Nanobody substitutions against a GGDEF domain-containing protein

The target is a GGDEF domain-containing protein: MPIREELEEEDRRVRQLRIAVHLALSVIGQTNMSLPQAQEMVAATRSMALRLFPGKELAFDLIYLPRFRRLLAERFDDSRPILSG

The starting nanobody, numbered sequentially along the chain, is: QVQLQESGGGLVQAGGSLRLSCTTSGRILSIDAVSWFRQAPGEEREFVGAIIRLVGSTYYADSVKGRFTISRDNAKNTFYLQMNSLKTEDTAVYYCAAKLGDGSISTPENYDYWGQGTQVTVSS

Modelled complex:
């Protein structure tokens, strides 16, 4: 594969990953789902990322997972008071 | 607030095995990573390994890869460090720590809560 075509293919995979992460964050943040369901969506997103970029587990875990963790903690954190209003 | 409690340290002969435990409590969903660090006398804390709480992936310092394994029991909110093929240079106080914010998993300053430490001594 020529170097130009390889760089173009990697760029497509990066865009695909960014879109998938954005969609997953939006779905978890905007729909009713349980913590286990949200965790399954994170795991599925991670699995797709690792298929697109084999061997880049640490990069995904440092760059994207904290966004998912913060969203899940915000939505499902038992220690936060529940306020009606 | 997150609380961590280590246990399982002790004296072991070189080539032996030991398992450390780290029990967590408090705001567990806020934890990004739980890590083990170690500190020998007169030295700075050294990264040993980490587990990413949300997905369970593990990462290790080169000096312990293949010999140490991190695992967890979610029902007990407990993380384990299994240490095999122990060497005298593994002698240190071992700490578990929880990282809630961003940053490298191998940098002690990124960890917000720390256990009290447990002594591991490996004799020849």

Every structure and every effect on binding described here is computed, not measured.

The first candidate, S30I in CDR1, is predicted to be beneficial. Binder Ser30 makes a backbone hydrogen bond to target Arg69, whereas isoleucine only grazes Arg69, Ala73 and Asp77. Nearby, binder Leu29 gains packing against target Asp77, while binder Arg27 loses its hydrogen bond to Ser79 and binder Asp32 its packing against Arg69. These contacts do not clearly explain the gain, but the candidate becomes the running best.

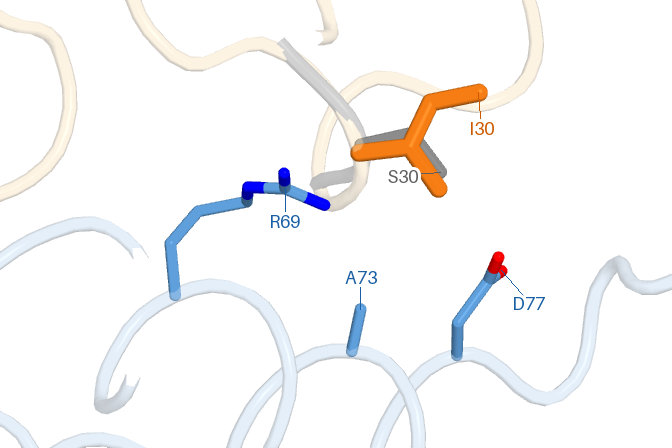
S30I beside target Arg69, Ala73 and Asp77, with the old side chain in gray, the new one in orange and target residues in blue. In every panel, a dashed line is a polar contact in that particular model; the description keeps to bonds found in a majority of the models.

With R27Y+D32Y, the modelled interface deteriorates sharply. In the running best, these CDR1 residues form salt bridges, Arg27 with target Asp77 and Asp32 with target Arg69, although Arg27 also lies against the like-charged target Arg80. The variant cannot be placed reliably on the target. Neutral tyrosines cannot supply either charge pair, which is a plausible cause.

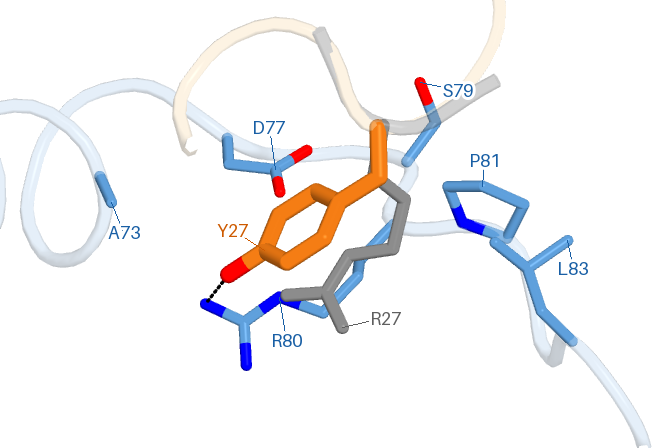
R27Y with target Asp77, Ser79, Arg80 and Pro81.

L100W+D102W, in CDR3, reduces predicted binding. Binder Leu100 gives up its backbone hydrogen bond to target Arg69, and binder Asp102 its salt bridge with target Arg70. The tryptophans offer little in return, with Trp100 brushing Arg69 and Trp102 brushing target Leu62 and Ile63. Binder Asp32 gains packing against target Pro66 and Arg69, but binder Leu29 leaves Leu35. The large rings seem to find nowhere to bury themselves.

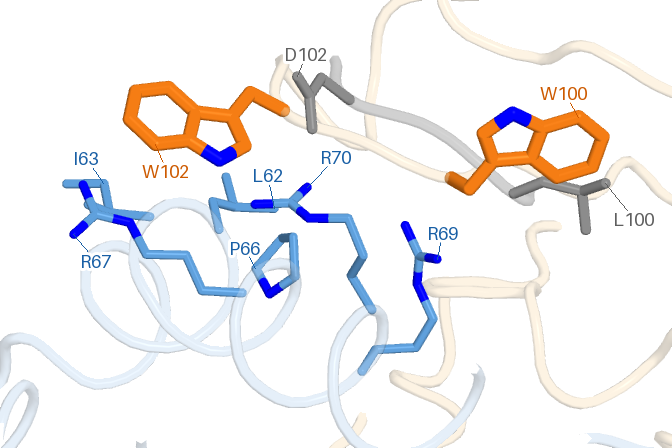
L100W+D102W with target Leu62, Ile63, Arg69 and Arg70.

I30R+L100I is predicted to be deleterious. Binder Arg30 makes a backbone hydrogen bond to target Arg69 in place of isoleucine's light contacts, and Ile100 keeps the backbone bond that Leu100 makes to the same residue, so no obvious loss explains the result. A positive charge near Arg69 may be unwelcome, or the branching of Ile100 may suit CDR3 less well.

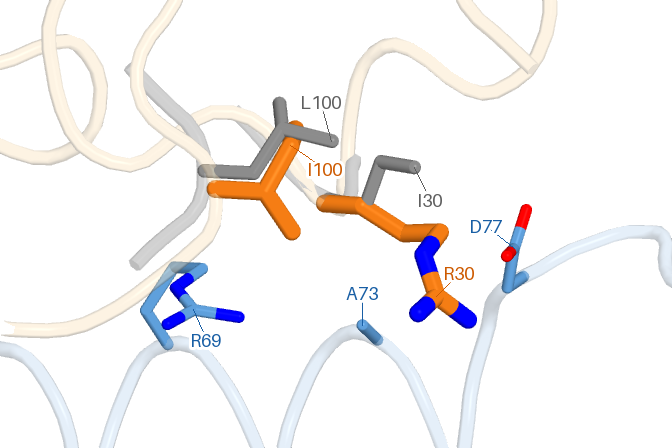
I30R+L100I with target Arg69, Ala73 and Asp77.

The modelled interface improves with I30D+I52M. Binder Asp30 forms a backbone hydrogen bond to target Arg69 and a salt bridge with Arg80, though it sits near the like-charged Asp77. In CDR2, Ile52 rests only against target Asp61, while the longer, flexible methionine also reaches Leu65, which binder Leu54 now contacts too. Either the charge pair or the added nonpolar packing could be responsible, and both substitutions pass into the running best.

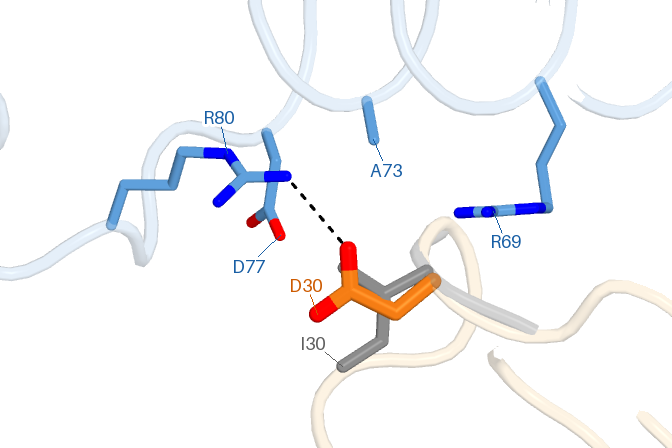
I30D with target Arg69, Asp77 and Arg80.

Predicted binding is greatly reduced by R27Y+L54Y, and no dependable complex emerges. In the running best, binder Leu54 nestles among target Val42, Leu65, Phe68, Arg69 and Leu72, a largely hydrophobic patch between helices. Tyrosine may be too long and polar for it. Binder Arg27 has only an unfavorable proximity to target Arg80 to lose here, which points toward position 54 without isolating it.

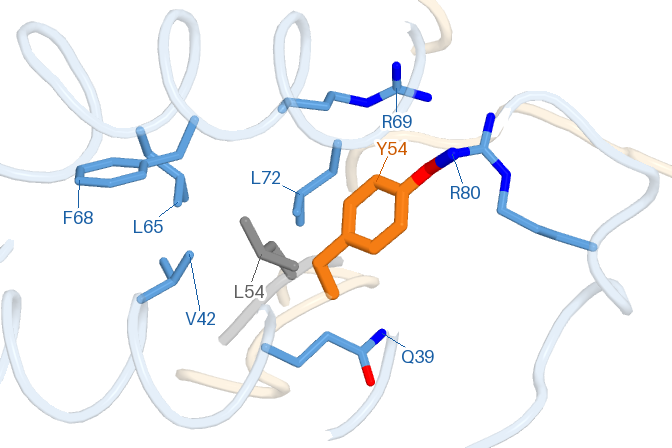
L54Y among target Val42, Leu65, Phe68, Arg69 and Leu72.

L54W+V55Y is predicted to be strongly deleterious. It enlarges both binder Leu54 in that patch and its neighbor Val55, which lies against target Arg46 and Leu65. The variant has no trustworthy placement from which to read new contacts, but adjacent aromatic rings probably overfill a surface that accommodates smaller aliphatic side chains.

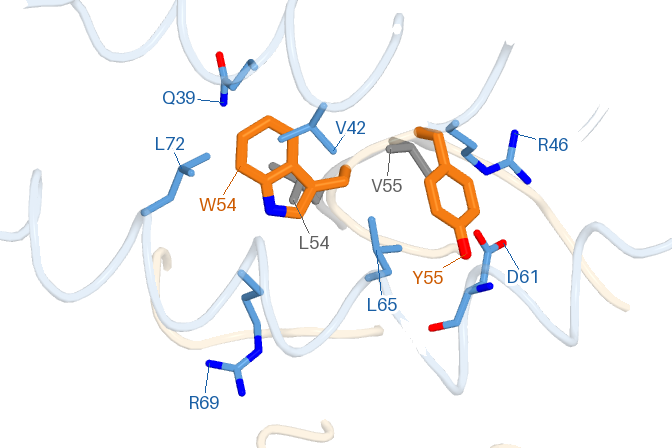
L54W+V55Y laid onto the earlier design's pose, with target Val42, Arg46, Leu65 and Leu72.

For D30R+M52I, the modelled interface is far poorer. Binder position 30 trades its salt bridge with target Arg80 and its backbone bond to Arg69 for a salt bridge with Asp77. Binder position 52 keeps target Asp61 but loses Leu65. A new salt bridge is thus no guarantee of a gain, perhaps because this arginine also has target arginines nearby, and the lost packing may add to the cost.

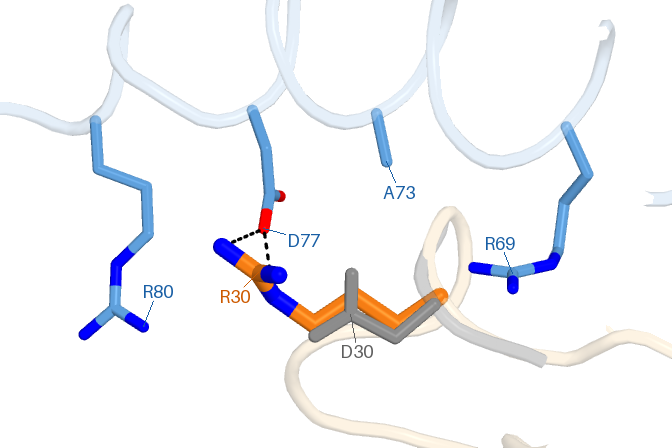
D30R with target Arg69, Asp77 and Arg80.

On its own, Y59R greatly reduces predicted binding. Binder Tyr59, in CDR2, lies against target Glu57 and Leu58, hydrogen bonds to their backbone and also hydrogen bonds to Asp61. Arginine might look suitable beside these acidic residues, yet the variant has no convincing bound arrangement. The site appears to need the shape and bonding geometry of tyrosine more than an opposite charge.

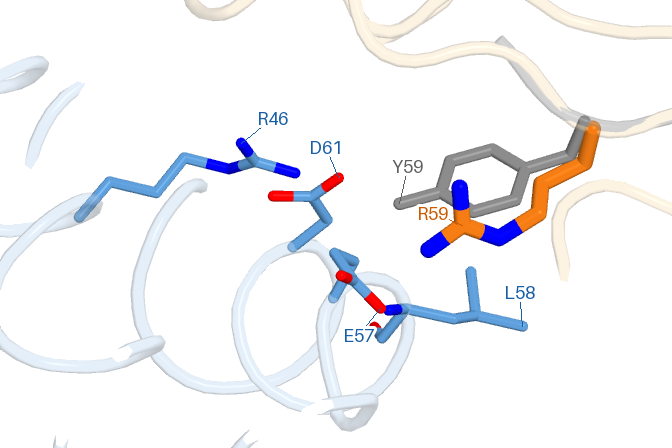
Y59R laid onto the earlier design's pose, with target Glu57, Leu58 and Asp61.

V55L makes the modelled interface deteriorate severely. Binder Leu55 retains valine's contacts with target Arg46 and Leu65 and adds Val42 and Ala43, but binder Tyr59 loses its hydrogen bond to the backbone of target Leu58. One reading is that the longer side chain nudges CDR2 out of position, so that touching more of the target yields a worse fit.

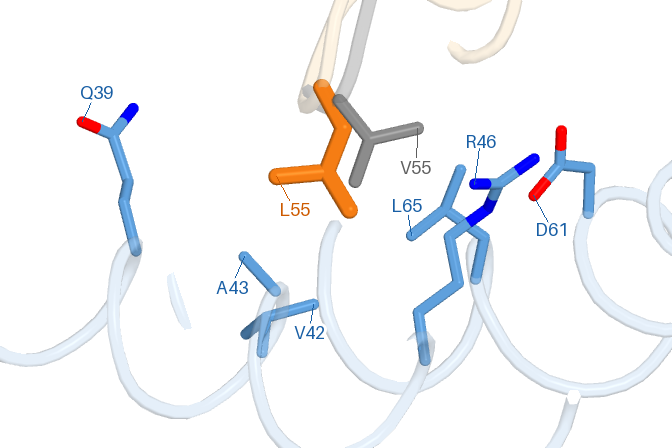
V55L with target Val42, Ala43, Arg46 and Leu65.

In CDR3, G103V is predicted to be highly deleterious. Glycine and valine both just skim target Leu62, and the variant even gains packing of binder Asp102 against target Pro66 and binder Ile105 against target Leu58. The contacts leave the result unexplained. The loop may depend on a backbone conformation that glycine adopts easily.

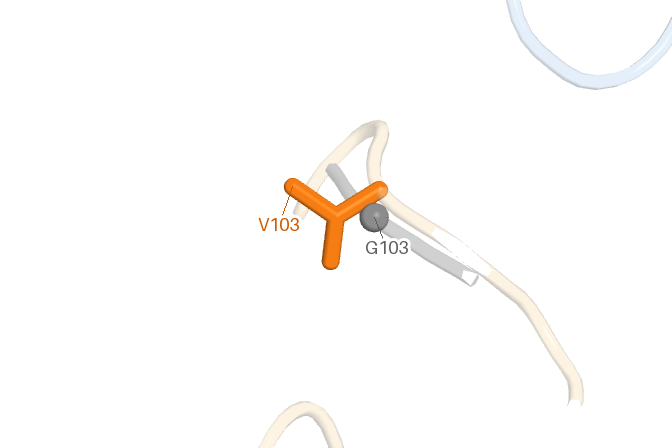
G103V, with no target residue close enough to be drawn.

I31V+Y59P brings a large reduction in predicted binding, with no reliable model of the complex. Binder Ile31 has only a glancing contact with target Arg69, and valine is a modest trim. Proline at binder position 59 removes the ring and hydroxyl that engage target Glu57, Leu58 and Asp61, and may distort the backbone as well, making it the likelier cause.

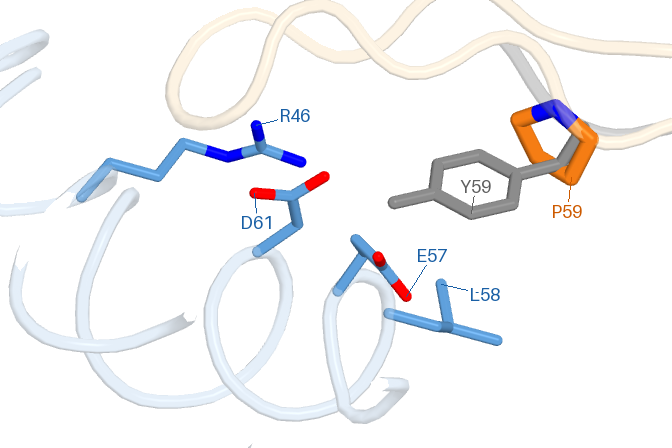
Y59P laid onto the earlier design's pose, with target Glu57, Leu58 and Asp61.

The candidate I31S+V55T is predicted to be very deleterious, and its position on the target is uncertain. Threonine is close to valine in shape, but would put a hydroxyl where binder Val55 meets target Leu65 and Arg46. Serine removes the hydrophobic bulk of binder Ile31, which could support CDR1 despite scarcely meeting the target. Either change might account for the loss.

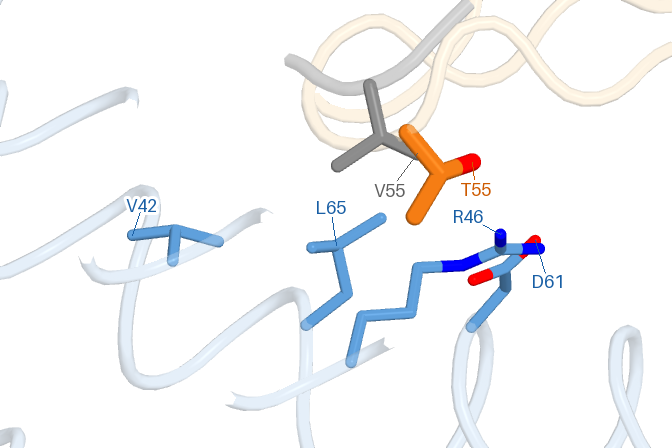
V55T laid onto the earlier design's pose, with target Val42, Arg46 and Leu65.

With L54I+D102T, predicted binding is reduced. Binder Ile54 keeps target Arg69 and Leu72 but loses Val42, Leu65 and Phe68, suggesting that branching nearer the backbone fills the patch less well. Binder Thr102 rests against target Pro66 instead of forming a salt bridge with Arg70. Elsewhere, binder Leu29 loses target Phe76, although binder Ile105 gains Leu58 and binder Arg27 is no longer close to Arg80.

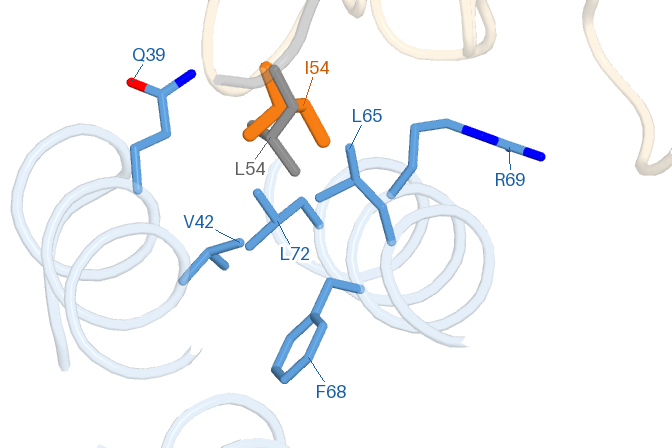
L54I among target Val42, Leu65, Phe68, Arg69 and Leu72.

The modelled interface deteriorates with R27K+G103F. Binder Lys27 avoids arginine's proximity to target Arg80 but only brushes Asp77 and Ser79. Binder Phe103, like glycine, hardly meets target Leu62. Binder Asp32 and Asp102 both gain packing against target Pro66, while Asp102 loses its salt bridge with Arg70. This again fits a CDR3 that prefers glycine, though the lysine may contribute.

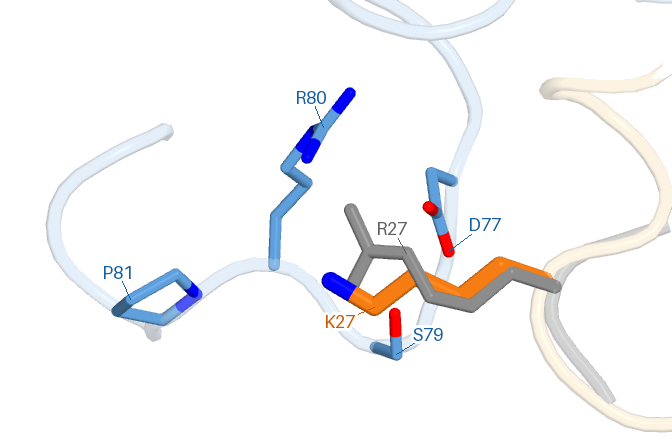
R27K with target Asp77, Ser79 and Arg80.

D32Y alone is predicted to be strongly deleterious, leaving no credible bound model. Binder Asp32 both lies against target Arg69 and forms a salt bridge with it. Tyrosine removes the charge and adds bulk, so a small acidic partner for Arg69 appears important. This substitution could also be enough to explain the earlier R27Y+D32Y result.

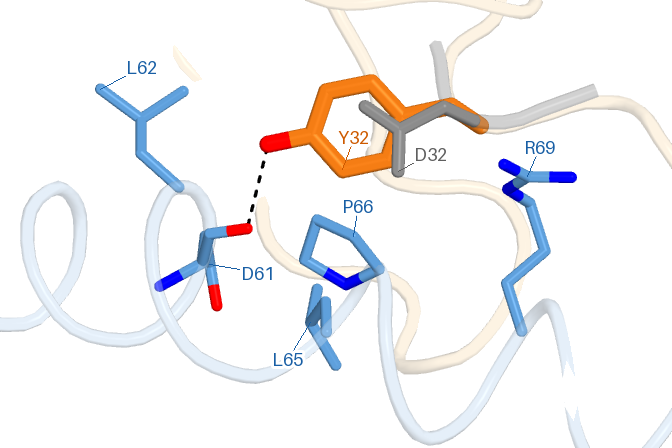
D32Y with target Leu65, Pro66 and Arg69.

Predicted binding falls steeply for R53Q+L54W, and the nanobody finds no well-defined placement. Binder Arg53 makes only marginal contact with target Arg69, whereas Leu54 occupies the hydrophobic patch. Both candidates containing Trp54 fare badly, which is consistent with crowding, although neither tests it alone.

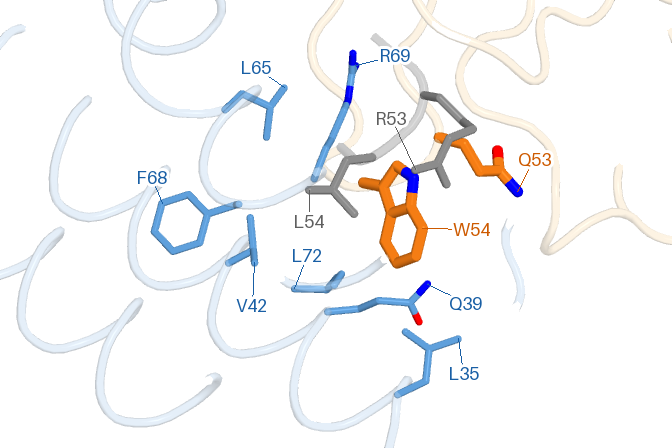
R53Q+L54W with target Val42, Leu65, Phe68, Arg69 and Leu72.

D30I+L100H is predicted to be beneficial. Binder Ile30 gives up the salt bridge with target Arg80 and the backbone bond to Arg69, keeping light contact with Arg69, Ala73 and Asp77, but it also removes a negative charge beside Asp77. Binder His100 only grazes target Arg69, without leucine's backbone bond. Binder Leu29 regains target Leu35, while binder Leu54 loses Leu65. Relief of repulsion and better seating of Leu29 may help, but the contacts do not settle why the pair is favored. It becomes the running best.

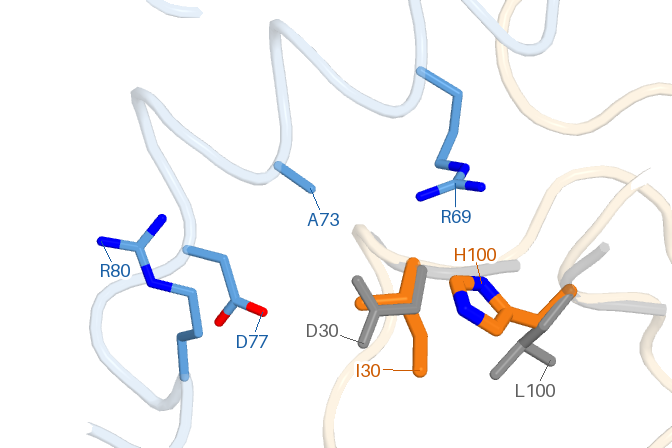
D30I+L100H with target Arg69, Ala73, Asp77 and Arg80.

That candidate is the best overall. It carries S30I+I52M+L100H relative to the start, with a confidently modelled interface and greatly improved predicted binding.

Its sequence is: QVQLQESGGGLVQAGGSLRLSCTTSGRILIIDAVSWFRQAPGEEREFVGAIMRLVGSTYYADSVKGRFTISRDNAKNTFYLQMNSLKTEDTAVYYCAAKHGDGSISTPENYDYWGQGTQVTVSS

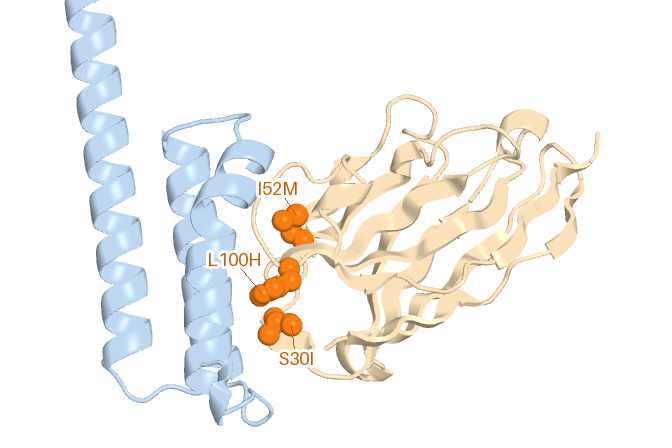
The final complex, with the target in pale blue, the binder in pale orange and the side chains changed by S30I+I52M+L100H as orange spheres.

The predictions favor a binder that meets this target mainly through CDR2 and CDR1. In CDR2, they favor leucine at 54 against target Val42, Phe68 and Arg69, and a small nonpolar valine at 55 against Arg46 and Leu65. Binder Tyr59 supplies a ring and hydrogen bonds at target Glu57, Leu58 and Asp61, with binder Ser57 also bonding to Asp61. Methionine at 52 extends the packing to target Leu65, though its benefit is never isolated.

In CDR1, the preferred arrangement has an acidic Asp32 paired with target Arg69, a hydrophobic Leu29 against Leu35, Ala73, Phe76 and Asp77, and Arg27 forming a salt bridge with target Asp77 while resting against Arg80 and Pro81. Isoleucine is favored over serine at binder position 30 despite its light contact. CDR3 contributes less directly, with Ile105 against target Leu58. It accommodates His100, and the better designs keep Asp102 and Gly103.

The predictions argue against aromatic residues at binder positions 32 and 54, larger or more polar residues at 55, arginine at 30, and replacing Tyr59 or Gly103, although several of these warnings rest on paired substitutions. Overall they favor side chains of closely matched size and charge over added bulk, even when that bulk touches more of the target.